The target was an antirestriction protein.

Target sequence: MSYQLALEAAGCEVLDYVEYGCYQGEWLALIRKDGALGVCEGSYGSCSVCDAFEAEFGYLDDEEADYQKRLADFGEGYLPANTFEEMIAKLQKDVENYSYDDDYKSMLNTVINWQKQYGV

Starting minibinder: MERQARESRLSEEGLRILVDFLRSRGATGYYIIADVIEKRPGFTKYLVTVLFEDEKVKRALEEAPIPGIKFKIIPDPERFEPRVR

This is the structural model for those sequences.
Amino acid sequence: MSYQLALEAAGCEVLDYVEYGCYQGEWLALIRKDGALGVCEGSYGSCSVCDAFEAEFGYLDDEEADYQKRLADFGEGYLPANTFEEMIAKLQKDVENYSYDDDYKSMLNTVINWQKQYGV
Amino acid sequence: MERQARESRLSEEGLRILVDFLRSRGATGYYIIADVIEKRPGFTKYLVTVLFEDEKVKRALEEAPIPGIKFKIIPDPERFEPRVR
Repeated sequence: MSYQLALEAAGCEVLDYVEYGCYQGEWLALIRKDGALGVCEGSYGSCSVCDAFEAEFGYLDDEEADYQKRLADFGEGYLPANTFEEMIAKLQKDVENYSYDDDYKSMLNTVINWQKQYGV
Repeated sequence: MERQARESRLSEEGLRILVDFLRSRGATGYYIIADVIEKRPGFTKYLVTVLFEDEKVKRALEEAPIPGIKFKIIPDPERFEPRVR
């Protein structure tokens, strides 16, 4: 929701957005920008000391004149998106390094499935 | 007690609040590993691992006054270095 809106404000078409974990964790977004597909990764939480979006926007009025520019600037911080191959390689390392956390295995499977679905 | 490990994701401010809370509860004998997982202007987020063998630390982590924060139990604490400092 919040991170998807920031990516959209930054000029991305968000084709899919998935969160992993509970109260805090990781998210993945499949995006298209300037005709190219890519994968963005970030993290989330449930409060201003654990969630970057809440820390920046949690008390801002969305009617402020520069709200949309702030949103776009925030979303640009996740760009350029990774290629499928780059994200898969990164997540393979995460699965190995954090083998106690099944979320990374789930994330890896998501990107592999996106690659199959959208790539050739 | 045996060595235990707990994991959470916290900003630099969140980590400071956690440490201050542990000290206020009289907790000692813990080690913190903090790896950067996100860095933005004015906001650095860490993957925080707390290693401990002290029941006070266990209780403090269960009672930590950070709304919405959870600590995941890491089942193989020997995978971490014995201490941070």

All structures and effects on binding were computed, not measured.

The first mutant changed binder glutamate 13 to glutamine, threonine 28 to arginine and lysine 45 to arginine, and predicted binding was reduced. Binder Glu13 had rested on target Val49, and binder Lys45 had hydrogen-bonded to target Ser43 and the backbone of Tyr44 and Cys50, while the threonine had no steady contact. The mutant could not be placed reliably, so no single replacement could be blamed. The starting sequence remained the working design.

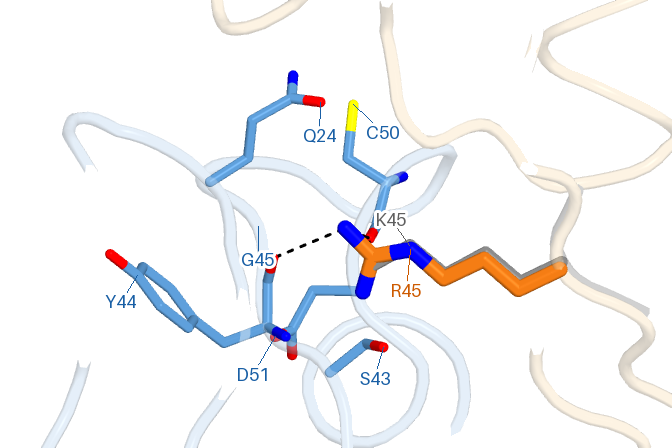
Binder lysine 45 to arginine near target Ser43, Tyr44 and Cys50, with the old side chain gray, the new one orange and target residues blue. Throughout, dashed lines are the polar contacts of just the one model drawn; the description keeps to bonds found in a majority of the models.

Changing binder arginine 9 to tryptophan, isoleucine 17 to methionine and isoleucine 74 to tyrosine was predicted to diminish binding. The arginine had formed a salt bridge with target Glu26 and a hydrogen bond to Tyr104. Binder Ile74 had lain against target Tyr100, and binder Ile17 had only grazed target Val49. The larger rings may have fitted poorly, but there was no dependable pose to confirm this.

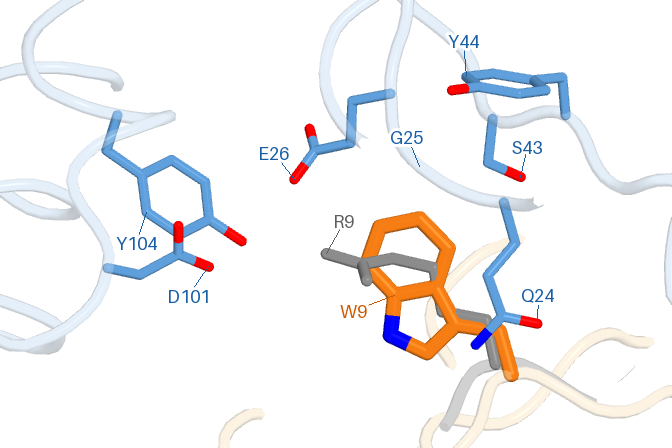
Binder arginine 9 to tryptophan near target Gln24, Glu26 and Tyr104.

A mutant with binder glutamate 7 to arginine ranked worse. On the first strand, the glutamate had packed against and hydrogen-bonded to target Tyr100, close to the like charge of Asp101. Reversing the charge looked chemically sensible, yet the binding mode became uncertain, and the contacts did not explain why.

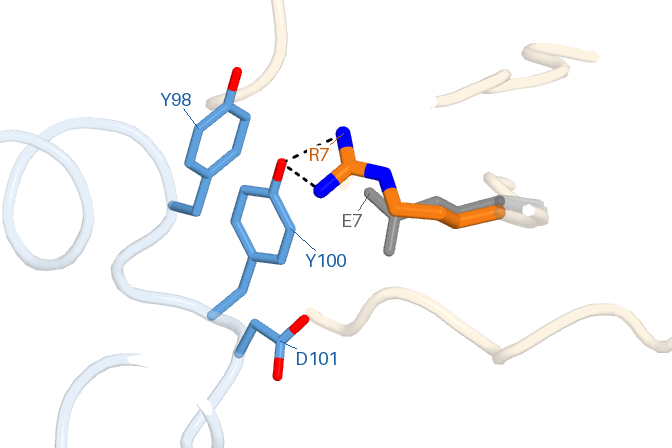
Binder glutamate 7 to arginine beside target Tyr100 and Asp101.

With binder arginine 79 to asparagine, in the third helix, predicted binding was essentially unchanged. The arginine had touched target Tyr100 and hydrogen-bonded to Ser99 and the Asn97 backbone. Asparagine kept none of these contacts, which suggested that they contributed little overall. The replacement was not kept.

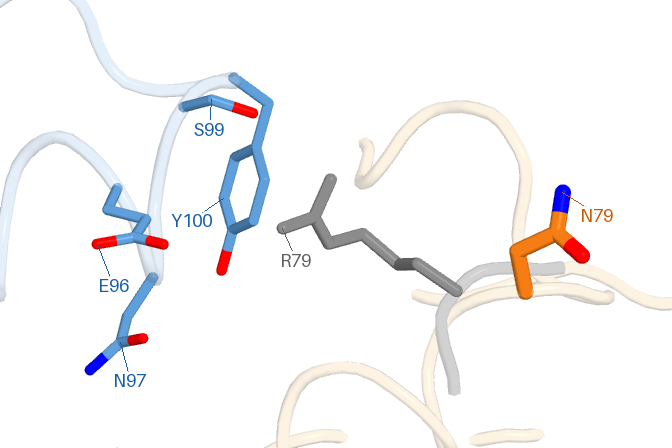
Binder arginine 79 to asparagine near target Asn97, Ser99 and Tyr100.

The next mutant combined binder glutamate 7 to arginine, lysine 45 to valine and lysine 70 to tyrosine. It ranked far better and became the working design. Binder Arg7 formed a salt bridge with target Asp101. The valine, on the third strand, gave up the lysine's hydrogen bonds and only brushed target Ser43, possibly sparing the cost of burying a charge. The tyrosine, in a loop, kept the contact with target Tyr23 and added a hydrogen bond from its backbone to target Gln24. Since the arginine had been unfavorable alone, the gain apparently depended on one or both of its companions.

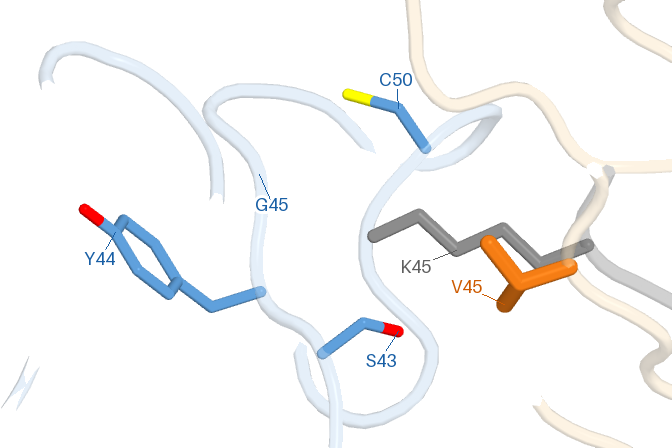
Binder lysine 45 to valine near target Ser43, Tyr44 and Cys50.

Binder glycine 14 to isoleucine, tyrosine 70 to phenylalanine and isoleucine 74 to valine together greatly reduced predicted binding, and no convincing complex emerged. The replacements added bulk beside target Val49, removed the hydroxyl from the ring lying on target Tyr23, and shortened a side chain touching target Tyr100. Any of these could have contributed.

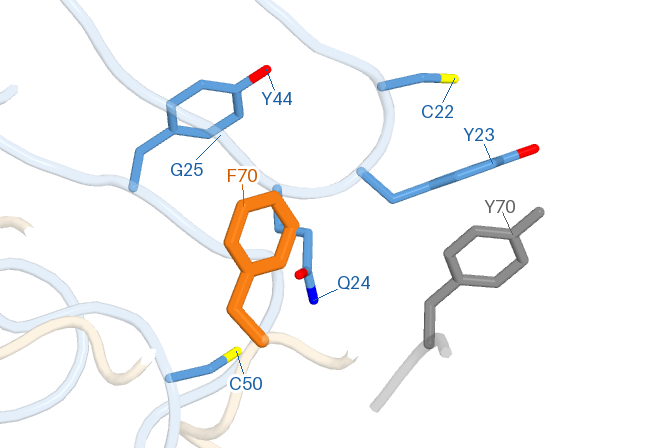
Binder tyrosine 70 to phenylalanine, overlaid on the earlier design's pose, near target Tyr23 and Gln24.

A mutant carrying binder arginine 9 to asparagine, glycine 14 to aspartate and glutamate 38 to alanine was predicted to bind far worse. Its position on the target was unresolved. Alanine could not supply the hydrogen bonds that binder Glu38 had made to target Ser43 and Tyr78, a plausible cause. However, the mutant also removed the charge paired with target Glu26 and put an acid near target Val49.

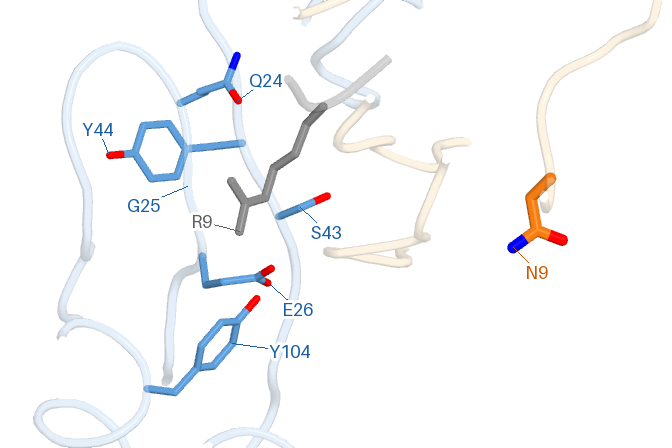
Binder arginine 9 to asparagine, overlaid on the earlier design's pose, near target Gln24, Glu26 and Tyr104.

The combination of binder leucine 10 to valine, glutamate 38 to aspartate and phenylalanine 43 to tryptophan was inferior by the score. The shorter aspartate still hydrogen-bonded to target Ser43 but no longer reached Tyr78. The tryptophan kept the contacts with target Asp51, Ala52 and Ala55 and added Val49, while the valine stayed as peripheral as the leucine. Losing target Tyr78 may have mattered, though that effect was not isolated.

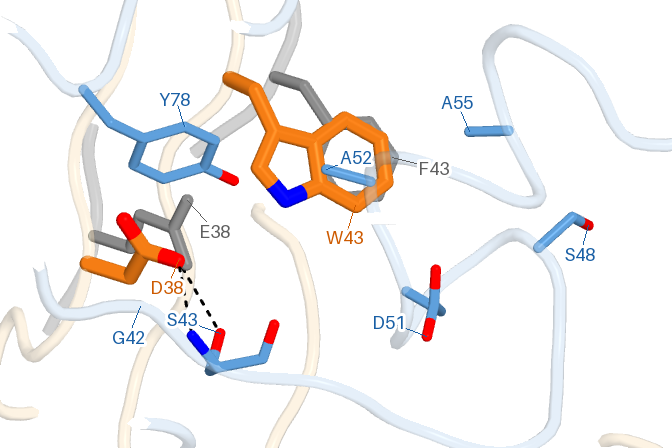
Binder phenylalanine 43 to tryptophan and glutamate 38 to aspartate near target Ser43, Asp51, Ala52 and Tyr78.

Binder arginine 9 to leucine improved predicted binding and was carried forward. This first-strand residue kept its backbone hydrogen bond to target Gln24 and its packing against Gln24 and Gly25, but lost the salt bridge to Glu26 and the hydrogen bond to Tyr104. Those polar contacts may not have repaid the cost of stripping water from arginine, making a compact nonpolar side chain the better fit.

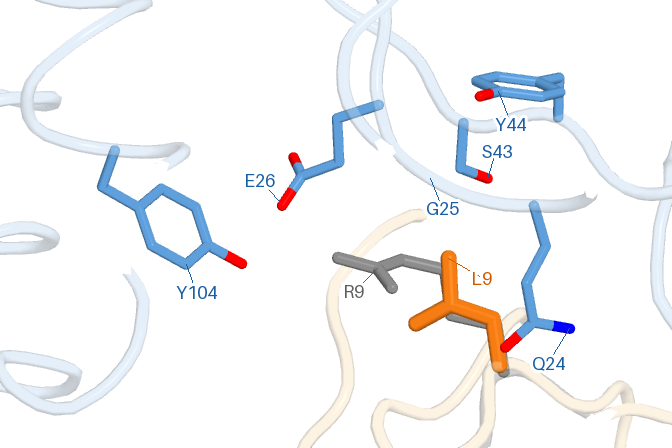
Binder arginine 9 to leucine near target Gln24, Gly25 and Glu26.

Changing binder arginine 40 to proline was predicted to diminish binding sharply. From the second strand, the arginine had lain across target Phe74 and Tyr78 and hydrogen-bonded to the Phe74 backbone. The mutant gave no trustworthy pose. Proline lacks both the reach and the hydrogen-bond donors, and it may also have distorted the strand.

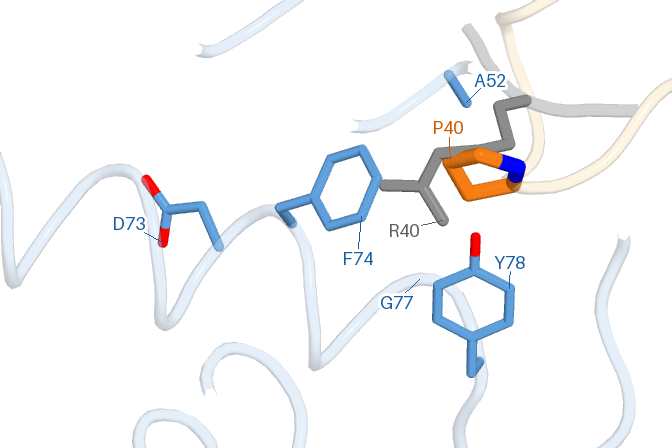
Binder arginine 40 to proline near target Phe74 and Tyr78.

With binder proline 75 to alanine, arginine 79 to isoleucine and phenylalanine 80 to tyrosine, the design ranked worse. The isoleucine and tyrosine still met target Tyr100, but the proline's light touch on that ring and the arginine's hydrogen bond to target Ser99 were gone. Packing also shifted elsewhere, leaving the cause unclear.

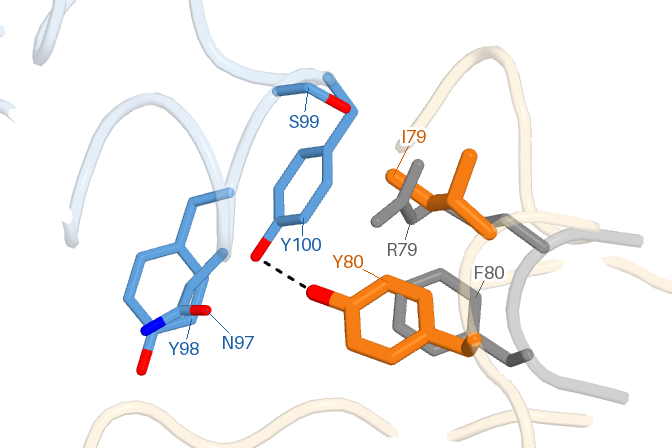
Binder arginine 79 to isoleucine and phenylalanine 80 to tyrosine near target Ser99 and Tyr100.

Binder isoleucine 37 to threonine ranked far worse. The isoleucine had only skimmed target Glu26 and Ser43, and threonine made no lasting contact, a difference too small to explain the drop. The nonpolar side chain may have supported the second strand, which carried binder Glu38 and Arg40.

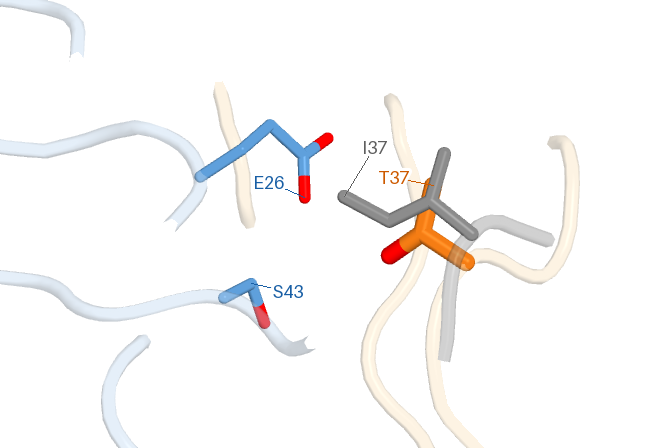
Binder isoleucine 37 to threonine near target Glu26 and Ser43.

Binder proline 82 to aspartate was predicted to boost binding and joined the working design. Neither residue made steady contact with the target, so the interface offered no direct explanation. Removing proline might have eased the geometry of the third helix.

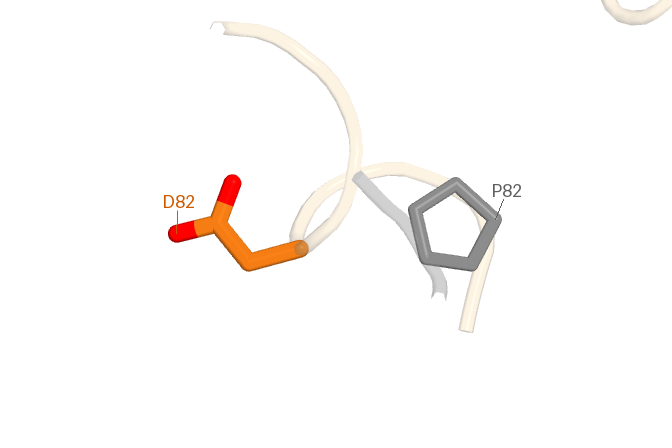
Binder proline 82 to aspartate, with the old binder overlaid on the new pose and no target residue close enough to draw.

After binder glutamate 38 to valine, predicted binding was greatly reduced, and the complex could not be modelled with confidence. Valine's side chain could not hydrogen-bond to target Ser43 or Tyr78. In line with the earlier alanine and aspartate mutants, this suggested that the site needed both the carboxylate and the length of glutamate.

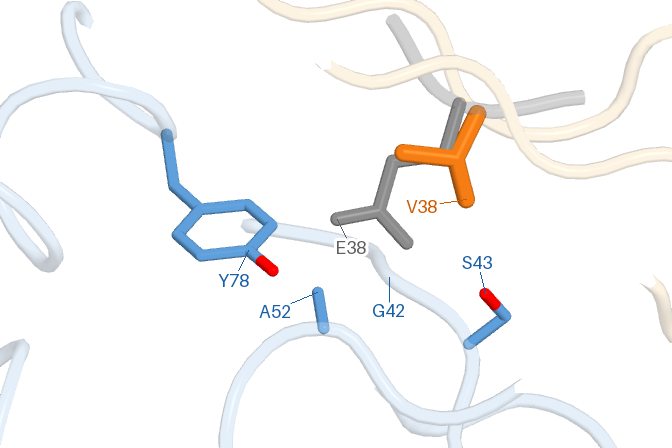
Binder glutamate 38 to valine near target Gly42, Ser43 and Tyr78.

A mutant with binder phenylalanine 43 to leucine was predicted to bind worse. The ring, on the third strand, had covered target Asp51, Ala52 and Ala55, whereas leucine reached only Ala52. A broad, flat side chain probably suited this patch of small residues better.

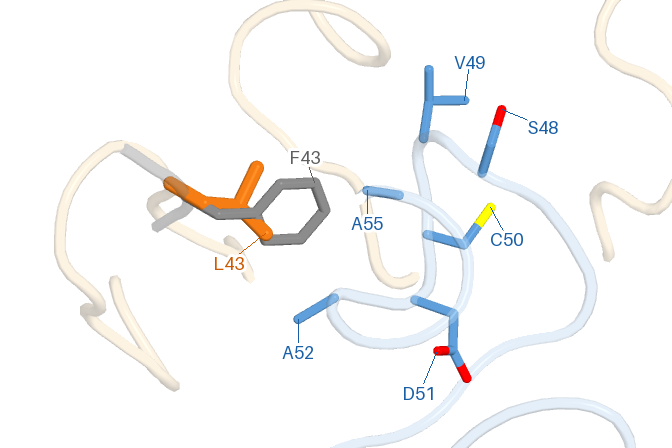
Binder phenylalanine 43 to leucine near target Asp51, Ala52 and Ala55.

Binder arginine 7 to tryptophan was inferior by the score. Tryptophan lay against target Tyr100 and Asp101 but could not pair with the acid's charge, and the salt bridge from binder Lys72 to that acid disappeared too. In this background, charge pairing seemed to matter more than aromatic surface.

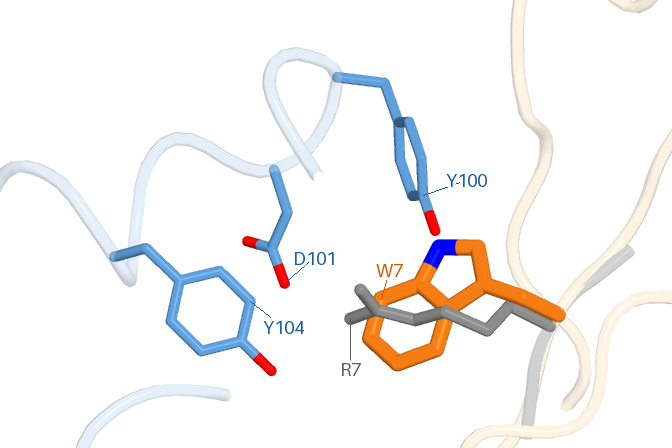
Binder arginine 7 to tryptophan beside target Tyr100 and Asp101.

Changing binder isoleucine 17 to tyrosine reduced predicted binding. Only a glancing contact with target Val49 was lost, so the cause may instead have lain in how the first helix packed within the binder.

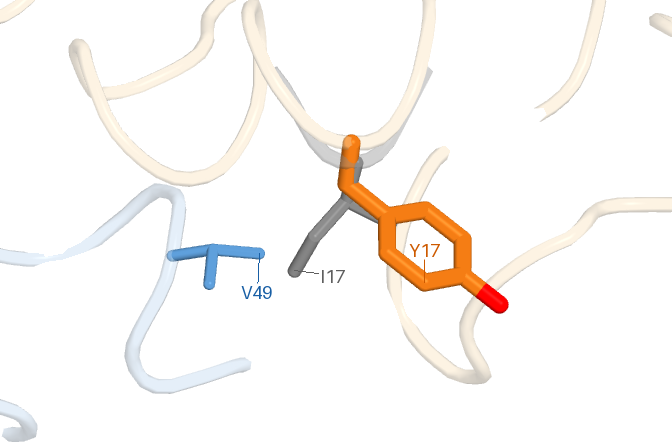
Binder isoleucine 17 to tyrosine near target Val49.

Binder proline 75 to isoleucine ranked worse. The proline had sat against target Tyr100, while isoleucine found no stable contact. Proline often stacks well on aromatic rings, and its rigidity may also have held this loop in place.

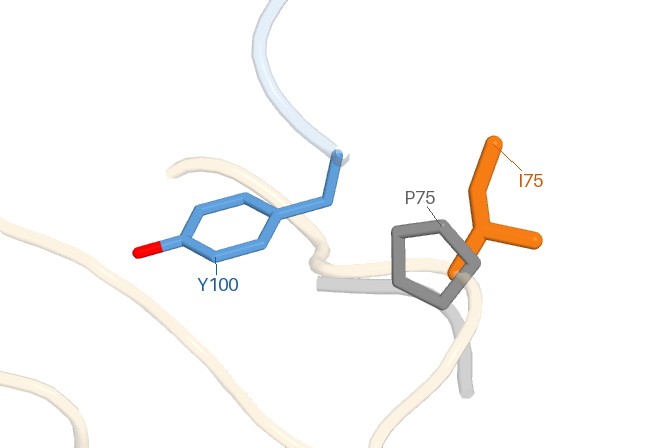
Binder proline 75 to isoleucine beside target Tyr100.

The best design overall carried binder glutamate 7 to arginine, arginine 9 to leucine, lysine 45 to valine, lysine 70 to tyrosine and proline 82 to aspartate. It ranked far better than the start, and its interface was predicted with confidence.

Final sequence: MERQARRSLLSEEGLRILVDFLRSRGATGYYIIADVIEKRPGFTVYLVTVLFEDEKVKRALEEAPIPGIYFKIIPDPERFEDRVR

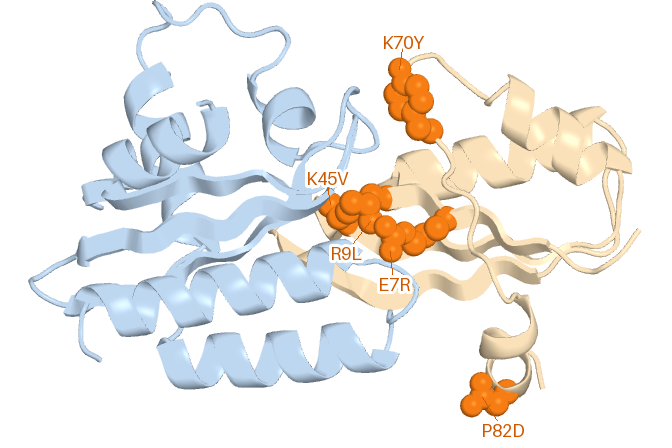
The final complex, with the target pale blue, the binder pale orange and side chains that differ from the start as orange spheres.

For this target, the predictions favored a binder strand with Glu38 hydrogen-bonding to target Ser43 and Tyr78, binder Arg40 lying across target Phe74 and Tyr78, and nonpolar binder Ile37 alongside. They preferred binder Phe43 over the patch around target Ala52, a compact nonpolar binder Leu9 against target Gln24 and Gly25, and binder Pro75 among the residues surrounding target Tyr100. Positive charge at binder position 7, facing target Asp101, was favored in company with binder Val45 and Tyr70, and binder Asp82 helped without a steady contact. Backbone pairing between binder Ser11 and target Val49 persisted but was never tested. The predictions disfavored shortening binder Glu38 or removing its carboxylate, proline at binder position 40, threonine at 37, a smaller side chain at 43, and bulky aromatics at 7 or 17.